# Antibody mutations against the transcriptional regulator Cro

The target was the DNA-binding transcriptional regulator Cro: MKTQDAIDYFKTKAALAKAFTPPLTRGAITHWANDGHLPRGRAFELQLITKGKLKVDLSVYETEHPKTAA

The starting antibody Fv, numbered sequentially along each chain, was: VH: QVQLVQSGAEVKKPGASVKVSCKASGYTFTDYHIHWVRQAPGQGLEWMGTINPKIGRTNYAQKFQGRVSMTRDTSTSTVYMELSSLRYEDTAVYYCARLPLDKDDDDDDDDDNLSDYWGQGTLVTVSS VL: QSVLTQPASVSGSPGQSITISCTGTSSNIGAYDDVSWYQQHPGKAPKLMIYEVSERASGVSSRFSGSKSGNTASLTISGLQAEDEADYYCFSHDTNYSVVFGGGTKLTVL

A model of the two together, with the target as the first chain:
């Protein structure tokens, strides 16, 4: 899930951050914008939150091989 | 106090490579991206790319794709930028920077998270 | 060949107000509410003045303000002072996983 697609769905970074429980910060959204996509776990969480309107795209994680970060 | 300290000036010949270091201190190194920005003499700022020190992910500006490599060493809190196949137009001051609002799941009212921090700059001169 | 277009120079007299424009596209300024403005004095690293379109960085004078409309962001400096003479760069995220700077604007205080 590209960060921009999530921002577009919620219209603002602030609204995207508030979609999570508990709410995230603007810093979290900016961090994801610097990565270009949501972390895998947050992407699945947002797919659930939006009832599938936003979908995880696993291809963006194909080059990531780390287990949970150390 | 947050500091980014870069390696010293370099003089290189065309076709060579240069590797600039940026040692971070005063904050949790893995919480923030480090951006690399260069400035040729008399020119504007040019973004080269960024690295996520936690996972090592990099995003490079298209212009530098294939010539730039960014890496990090979490044990020394240091990032590296290597630029290969140097040309005369690569003569510039190279900055590393930590930009604001980049800490995942942190308090947005924290003055540290709302601040930018820049290295002192590293002059790389490409000359024959 | 900056993606973000700024005027090459602007000038004003002490005490006046000036505005610096930054025009991008729907893929950067139009897509994100994270336009930043950096000030750079000769020989020094850039310094953040405005982030998230209109928020002043810590310690920055209220004479600096930012706004955007559509694909154009603006930095306004009121009550110009000699120390405001510097280069100013806009900055935005872009939908292609990159960040972009504007080409820069030299502000001269006459």
């Amino acid at each position: 899930m590209k960060t921009q697609d999530a921002i577009d769905y919620f219209k603002t970074k602030a609204a995207l951050a508030k979609a999570f429980t508990p709410p995230l910060t603007r810093g979290a959204i900016t961090h994801w914008a610097n990565d270009g996509h949501l972390p895998r776990g947050r992407a699945f969480e947002l797919q659930l939150i939006t009832k599938g309107k936003l979908k995880v795209d696993l291809s963006v994680y194909e080059t990531e091989h780390p287990k949970t970060a150390a | 106090q947050v500091q980014l300290v870069q390696s010293g000036a370099e003089v290189k010949k065309p076709g060579a490579s240069v590797k600039v270091s940026c040692k971070a201190s005063g904050y949790t190194f893995t919480d923030y991206h480090i951006h690399w920005v260069r400035q040729a003499p008399g020119q504007g700022l040019e973004w080269m790319g960024t690295i996520n020190p936690k996972i090592g992910r990099t995003n490079y500006a298209q212009k530098f794709q294939g010539r730039v490599s960014m890496t990090r060493d979490t044990s020394t809190s240091t990032v590296y930028m290597e630029l290969s196949s140097l040309r005369y137009e690569d003569t510039a001051v190279y900055y590393c920077a930590r930009l604001p609002l980049d800490k995942d799941d942190d308090d947005d009212d924290d003055d540290d998270n709302l601040s930018d921090y820049w290295g002192q700059g590293t002059l790389v001169t490409v000359s024959s | 060949q900056s993606v973000l277009t700024q005027p090459a120079s602007v000038s004003g007299s002490p005490g006046q107000s000036i505005t610096i424009s930054c025009t991008g596209t729907s893929s950067n300024i139009g897509a994100y509410d994270d336009v930043s403005w950096y000030q750079q004095h000769p020989g020094k690293a850039p310094k953040l003045m405005i982030y998230e379109v209109s928020e002043r960085a810590s310690g920055v004078s209220s004479r600096f303000s930012g706004s955007k409309s559509g694909n154009t962001a603006s930095l306004t400096i009121s009550g110009l002072q000699a120390e405001d003479e510097a280069d100013y760069y806009c900055f935005s995220h872009d939908t292609n996983y990159s960040v972009v700077f504007g080409g820069g604007t030299k502000l001269t205080v006459l």

All structures and effects on binding described here were computed predictions, not measurements.

## Heavy-chain T50P

The T50P mutation in CDR-H2 improved predicted binding. Threonine and proline both only grazed target N34. Elsewhere, light-chain Y97 gained packing against target Q4, while light-chain H93 lost its contacts with target A33 and N34, and heavy-chain N59 lost a hydrogen bond to the target D35 backbone.

These changes did not readily explain the gain. Proline restricts the backbone and may have favored a useful shape at the base of the loop. The variant became the parent sequence.

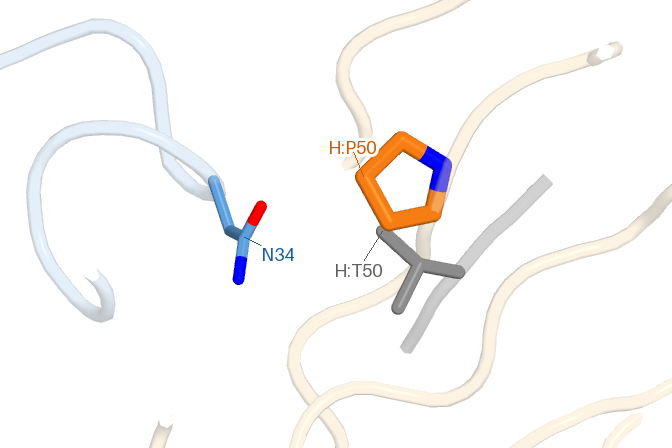
Heavy-chain T50P beside target N34, with the old side chain in gray, the new one in orange and target residues in blue. Each close-up shows one of several predicted models, with close polar atoms joined by dashes; the text goes by what most predictions agree on, which may be fewer bonds.

## Heavy-chain R57V

Predicted binding was essentially unchanged by R57V, also in CDR-H2. Arginine had packed against target D35 and H37 and formed hydrogen bonds to H37 and the D35 backbone. Valine gave up both bonds, but kept the packing and also met target E64. Neither the positive charge nor those bonds appeared essential. The parent sequence was retained.

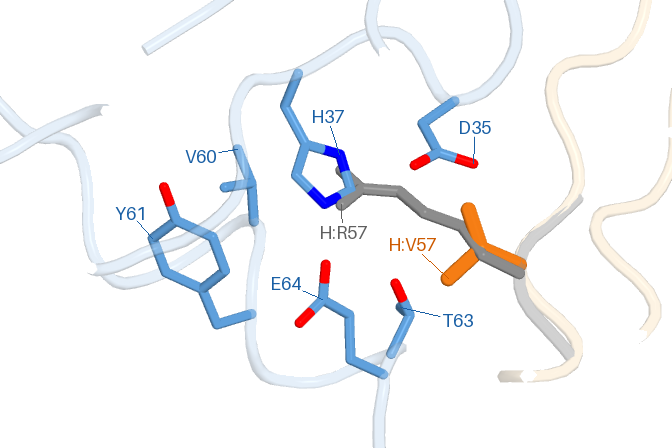
Heavy-chain R57V with target D35, H37, V60, Y61, T63 and E64.

## Heavy-chain P50Q

With P50Q, predicted affinity was much lower. Proline had made only marginal contact with target N34, and the glutamine variant could not be placed on Cro with confidence. A longer, flexible side chain may have crowded the site or removed a helpful backbone constraint. Proline was kept.

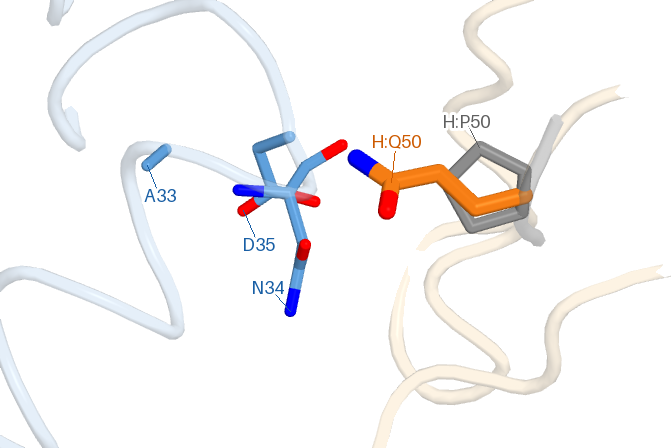
Heavy-chain P50Q, overlaid on the parent's pose, near target A33, N34 and D35.

## Heavy-chain H33Q

The CDR-H1 mutation H33Q was predicted to impair binding. Histidine had packed against target H31 and N34 and formed hydrogen bonds to both the side chain and backbone of D35. No reliable pose emerged with glutamine. Its amide can also form hydrogen bonds, so the loss suggested that the shape of the flat imidazole ring mattered too. The mutation was dropped.

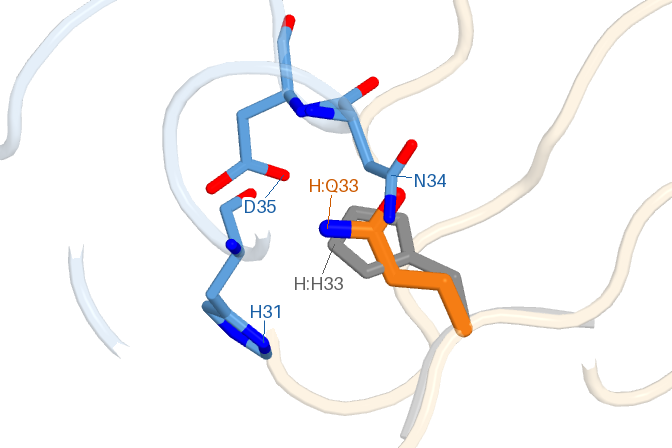
Heavy-chain H33Q, overlaid on the parent's pose, with target H31, N34 and D35.

## Heavy-chain H33T

H33T produced a far poorer predicted binder, again without a dependable model of the complex. Threonine carries a hydroxyl, but its short, branched side chain probably could not reach target D35 while covering H31 and N34 as histidine had. Histidine remained in the parent sequence.

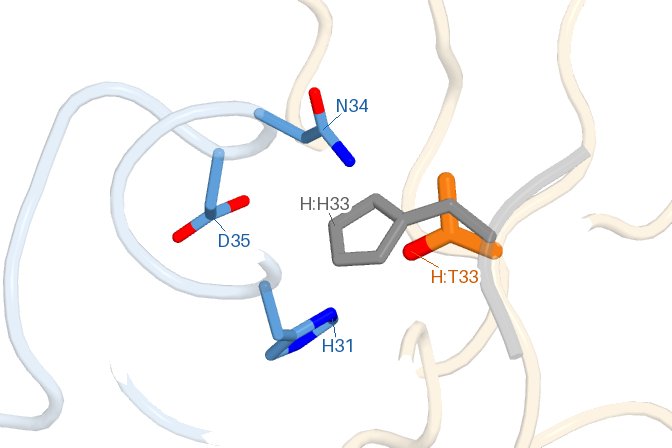
Heavy-chain H33T beside target H31, N34 and D35.

## Heavy-chain R57H

The R57H variant was predicted to bind about as well as the parent sequence. Histidine preserved arginine's packing against target D35 and H37 and its hydrogen bond to the D35 backbone, losing only the bond to H37. Like valine, it indicated that a smaller residue could serve here. It was not carried forward.

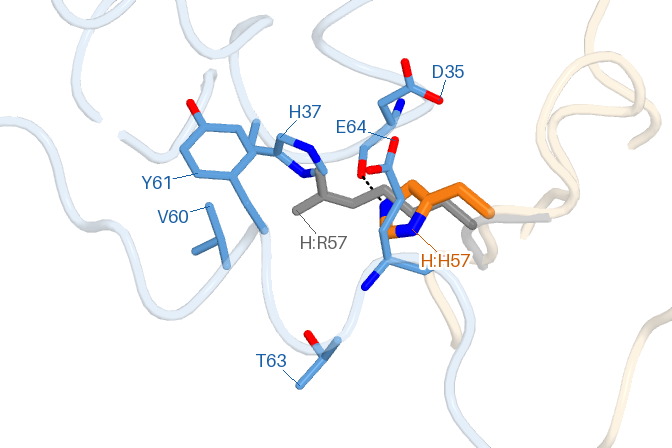
Heavy-chain R57H with target D35, H37, V60, Y61, T63 and E64.

## Light-chain D94Y

D94Y, in CDR-L3, gave higher predicted affinity. Neither aspartate nor tyrosine did more than brush target Q4. Across the interface, heavy-chain N52 gained packing against target D35, and heavy-chain R57 lost its packing and hydrogen bond with target H37.

The direct contacts left the improvement unexplained. Replacing a small acidic group with an aromatic ring may have altered how the loop sat against Cro. This variant, which also carried heavy-chain T50P, became the parent sequence.

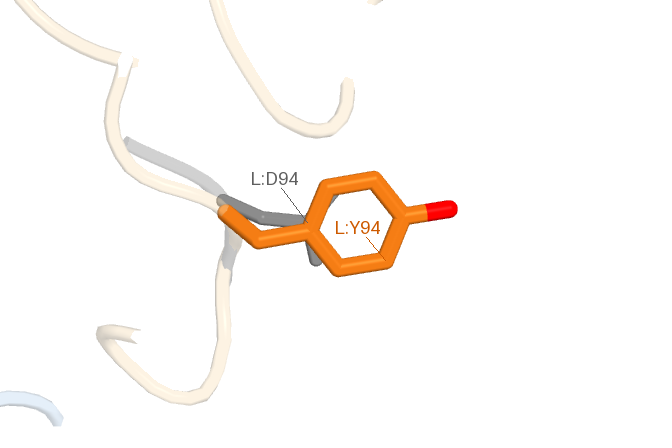
Light-chain D94Y, with no target residue close enough to be drawn.

## Light-chain N96V

Predicted binding was sharply reduced by N96V, two positions along CDR-L3. Asparagine had scarcely reached target Q4, yet the valine variant had no convincing pose, so lost contacts offered little explanation. Asparagine readily adopts turn conformations that β-branched valine disfavors, and it may have supported the loop's shape. It was retained.

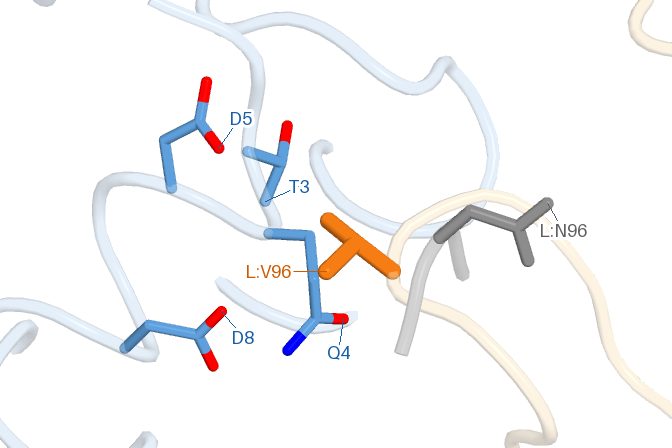
Light-chain N96V, overlaid on the parent's pose, near target T3, Q4, D5 and D8.

## Heavy-chain D105V

The D105V variant, altered in the acidic stretch of CDR-H3, was a poorer predicted binder. Aspartate had lain in loose contact with target L24, T25, A28 and R42, whereas valine made a hydrogen bond to T25 through its backbone.

That bond evidently did not compensate. D105 had formed a salt bridge with target R42 in the starting design, so its negative charge may have been useful even when the pairing was loose. The parent sequence stood.

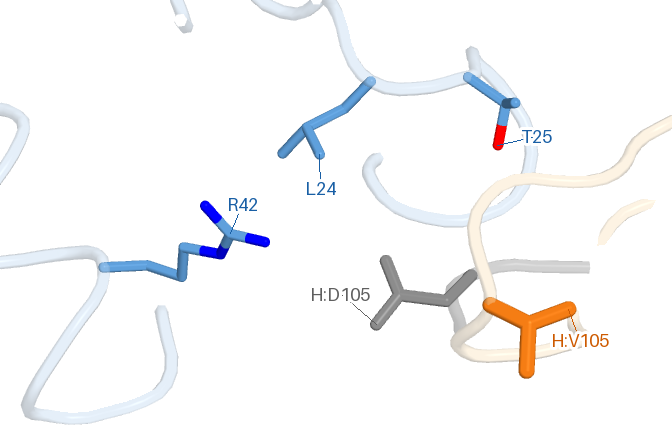
Heavy-chain D105V with target L24, T25 and R42.

## Light-chain Y94I

Y94I lowered predicted affinity greatly. Tyrosine had been only at the fringe of target Q4, but with isoleucine the position of the antibody on Cro became uncertain. Removing the original negative charge and adding hydrophobic bulk therefore seemed insufficient to explain tyrosine's advantage. Its ring, its hydroxyl or its lack of β-branching may have mattered. Tyrosine was kept.

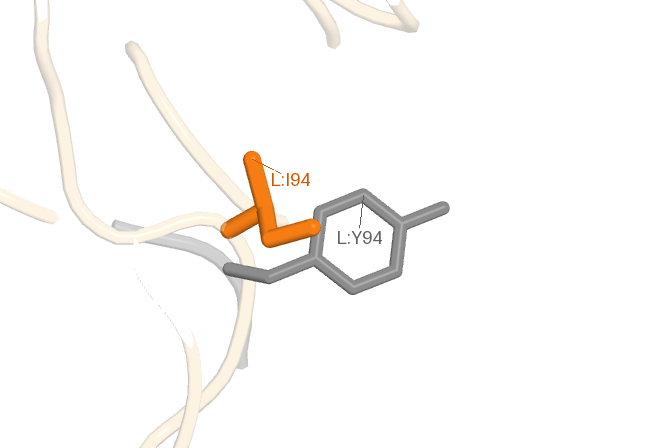
Light-chain Y94I, overlaid on the parent's pose, with no target residue close enough to be drawn.

## Heavy-chain L101E

The CDR-H3 mutation L101E was predicted to improve binding. Leucine had rested lightly against target R26, G27, T30 and H31. Glutamate packed against T30 and H31 and formed hydrogen bonds to H31 and N34.

Its neighbor, heavy-chain D102, changed partners. It gave up its own side-chain hydrogen bonds to target H31 and N34, formed one to T25, and gained packing and a backbone-to-backbone bond with G27. Glutamate thus appeared to satisfy a polar patch that leucine could not, freeing D102 to engage another part of Cro. The mutation joined heavy-chain T50P and light-chain D94Y in the parent sequence.

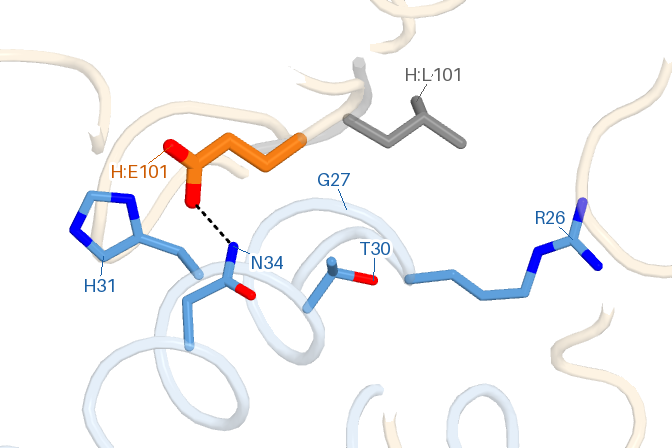
Heavy-chain L101E with target R26, G27, T30, H31 and N34.

## Heavy-chain R57Y

With R57Y, predicted binding was greatly reduced. In this parent sequence, arginine had packed against target D35 and formed a hydrogen bond to the V60 backbone. Tyrosine instead packed against H37 and E64 and bonded to E64, and the pose shifted. Heavy-chain N59 lost its contacts with target N34 and D35, and light-chain E52 lost a salt bridge with target K13.

Since valine and histidine had been tolerated, although in an earlier parent, the large rigid ring was a likelier cause than the missing charge. Its new contacts seemed to come at the expense of the overall fit, and arginine was retained.

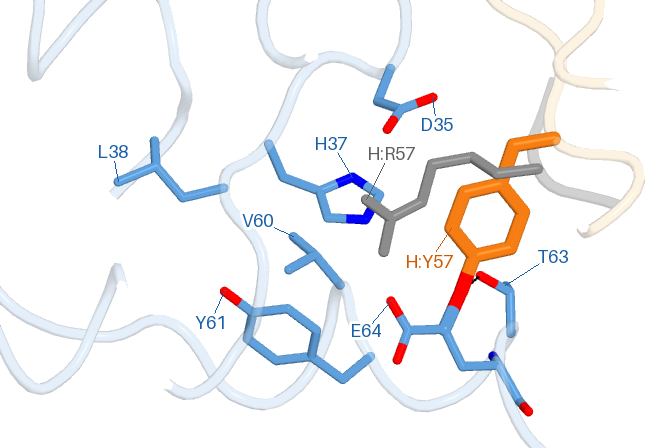
Heavy-chain R57Y with target D35, H37, L38, V60, Y61, T63 and E64.

## Heavy-chain P50T

Restoring the original threonine with P50T gave a much poorer predicted binder. Once more, both residues merely skimmed target N34, and the losses lay elsewhere. Heavy-chain N59 no longer packed against target D35, light-chain Y94 no longer packed against target I7, and the salt bridge between light-chain E52 and target K13 disappeared.

Effects on both chains supported the inference that proline helped organize the binding site as a whole. It stayed in the parent sequence.

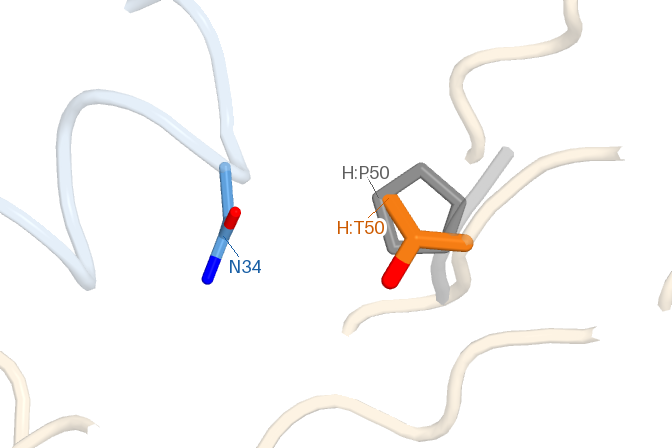
Heavy-chain P50T beside target N34.

## Heavy-chain N113W

N113W, in CDR-H3, left predicted affinity about the same. Asparagine had made no consistent contact with Cro, while tryptophan packed against target R26 and G27. Light-chain E55 also gained a salt bridge with target R26, and heavy-chain N59 lost its packing against target D35. The site accommodated a large ring, but the gains may have been offset or simply worth little. The mutation was not adopted.

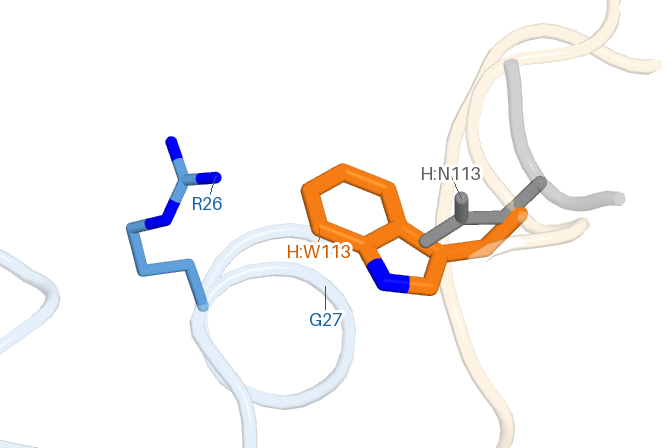
Heavy-chain N113W with target R26 and G27.

## Heavy-chain H33R

H33R was predicted to impair binding severely. Histidine had still packed against target H31 and N34 and bonded to D35, whereas the arginine variant yielded no trustworthy pose. Although arginine could in principle pair with D35, its length probably suited the space poorly. Together with glutamine and threonine, it pointed to a specific preference for histidine's geometry. The parent sequence was kept.

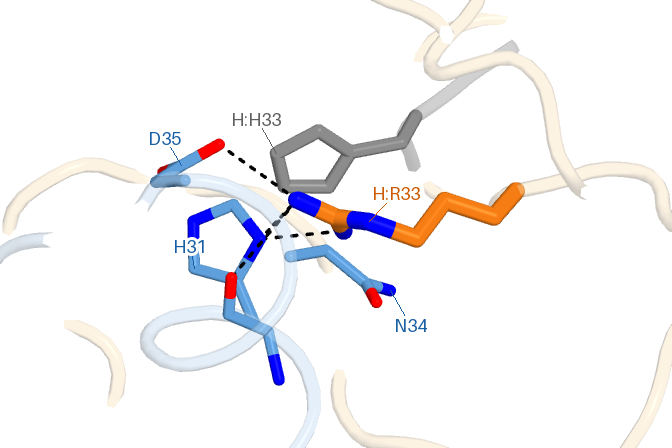
Heavy-chain H33R with target H31, N34 and D35.

## Heavy-chain P50K

Predicted affinity fell steeply with P50K. In place of proline's slight contact with target N34, lysine left the complex without a well-defined arrangement. Its length and charge may have added a penalty, but the feature it shared with glutamine and threonine was the absence of proline's constraining ring. Proline was again retained.

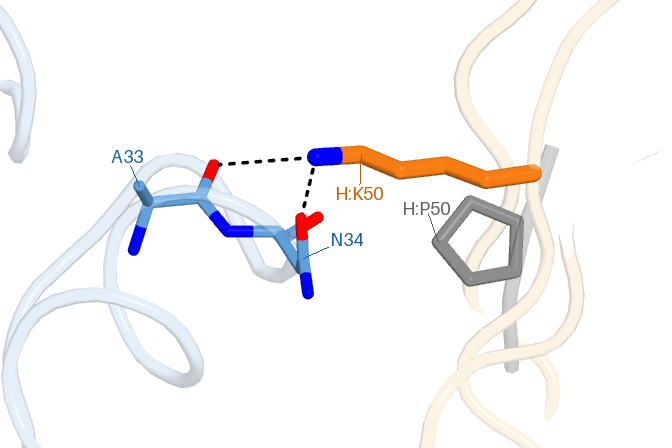
Heavy-chain P50K near target A33 and N34.

## Heavy-chain D102Y

The CDR-H3 variant D102Y was a far poorer predicted binder. Tyrosine kept aspartate's packing against target G27 and the bonds from its backbone to G27 and H31, but lost the side-chain hydrogen bond to T25. The pose shifted, heavy-chain E101 lost packing against target T30, and heavy-chain D106 lost a backbone-to-backbone bond with T25. Heavy-chain N59 also came away from target D35, although light-chain E52 gained packing against target R26.

A compact carboxylate seemed to anchor this stretch of the loop in a way the bulky ring could not. The mutation was dropped.

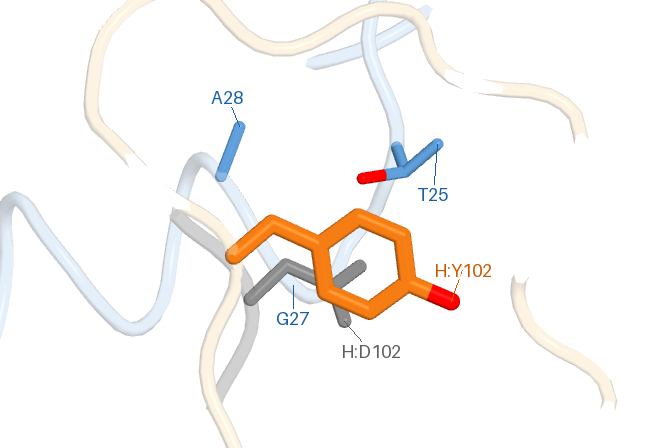
Heavy-chain D102Y with target T25, G27 and A28.

## Heavy-chain T50P/L101E with light-chain D94Y

The best design combined these three mutations. It was a far better predicted binder than the starting antibody, with an interface modelled at moderate confidence.

Its sequence was: VH: QVQLVQSGAEVKKPGASVKVSCKASGYTFTDYHIHWVRQAPGQGLEWMGPINPKIGRTNYAQKFQGRVSMTRDTSTSTVYMELSSLRYEDTAVYYCARLPEDKDDDDDDDDDNLSDYWGQGTLVTVSS VL: QSVLTQPASVSGSPGQSITISCTGTSSNIGAYDDVSWYQQHPGKAPKLMIYEVSERASGVSSRFSGSKSGNTASLTISGLQAEDEADYYCFSHYTNYSVVFGGGTKLTVL

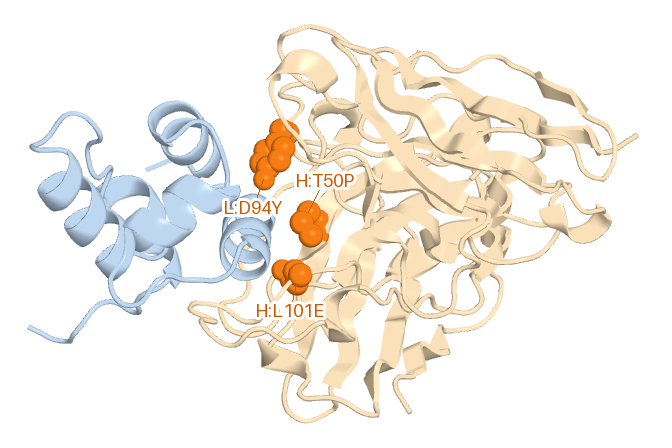
The final complex, with Cro in pale blue, the antibody in pale orange and the side chains that differ from the start as orange spheres.

## What the predictions favored against Cro

The interface centered on target T30, H31, N34 and D35, in and beside a helix. The predictions favored histidine at heavy-chain 33 to pack and hydrogen-bond there, and glutamate at heavy-chain 101 to bond with target H31 and N34. Heavy-chain N52 and N59 added polar contacts around target N34 and D35.

Acidic side chains suited the neighboring surface. Heavy-chain D102 held target T25 and G27, heavy-chain D105 paired with target R42, and light-chain D34 and E52 formed salt bridges with target K13, E52 also reaching R26. The carboxylates at heavy-chain 102 and 105 were worth preserving, while those on the light chain were untested.

Residues with little direct contact also mattered, probably through loop shape: proline was favored at heavy-chain 50 and asparagine at light-chain 96. Tyrosine was preferred at light-chain 94, where in the final model it packed against target I7 and K13 and formed a hydrogen bond to K13.

Heavy-chain 57 tolerated smaller residues and heavy-chain 113 accepted tryptophan, without predicted benefit. The changes to avoid were replacing heavy-chain H33 or P50, putting tyrosine at heavy-chain 57 or 102, and putting β-branched hydrophobic residues at heavy-chain 105 or light-chain 94 or 96.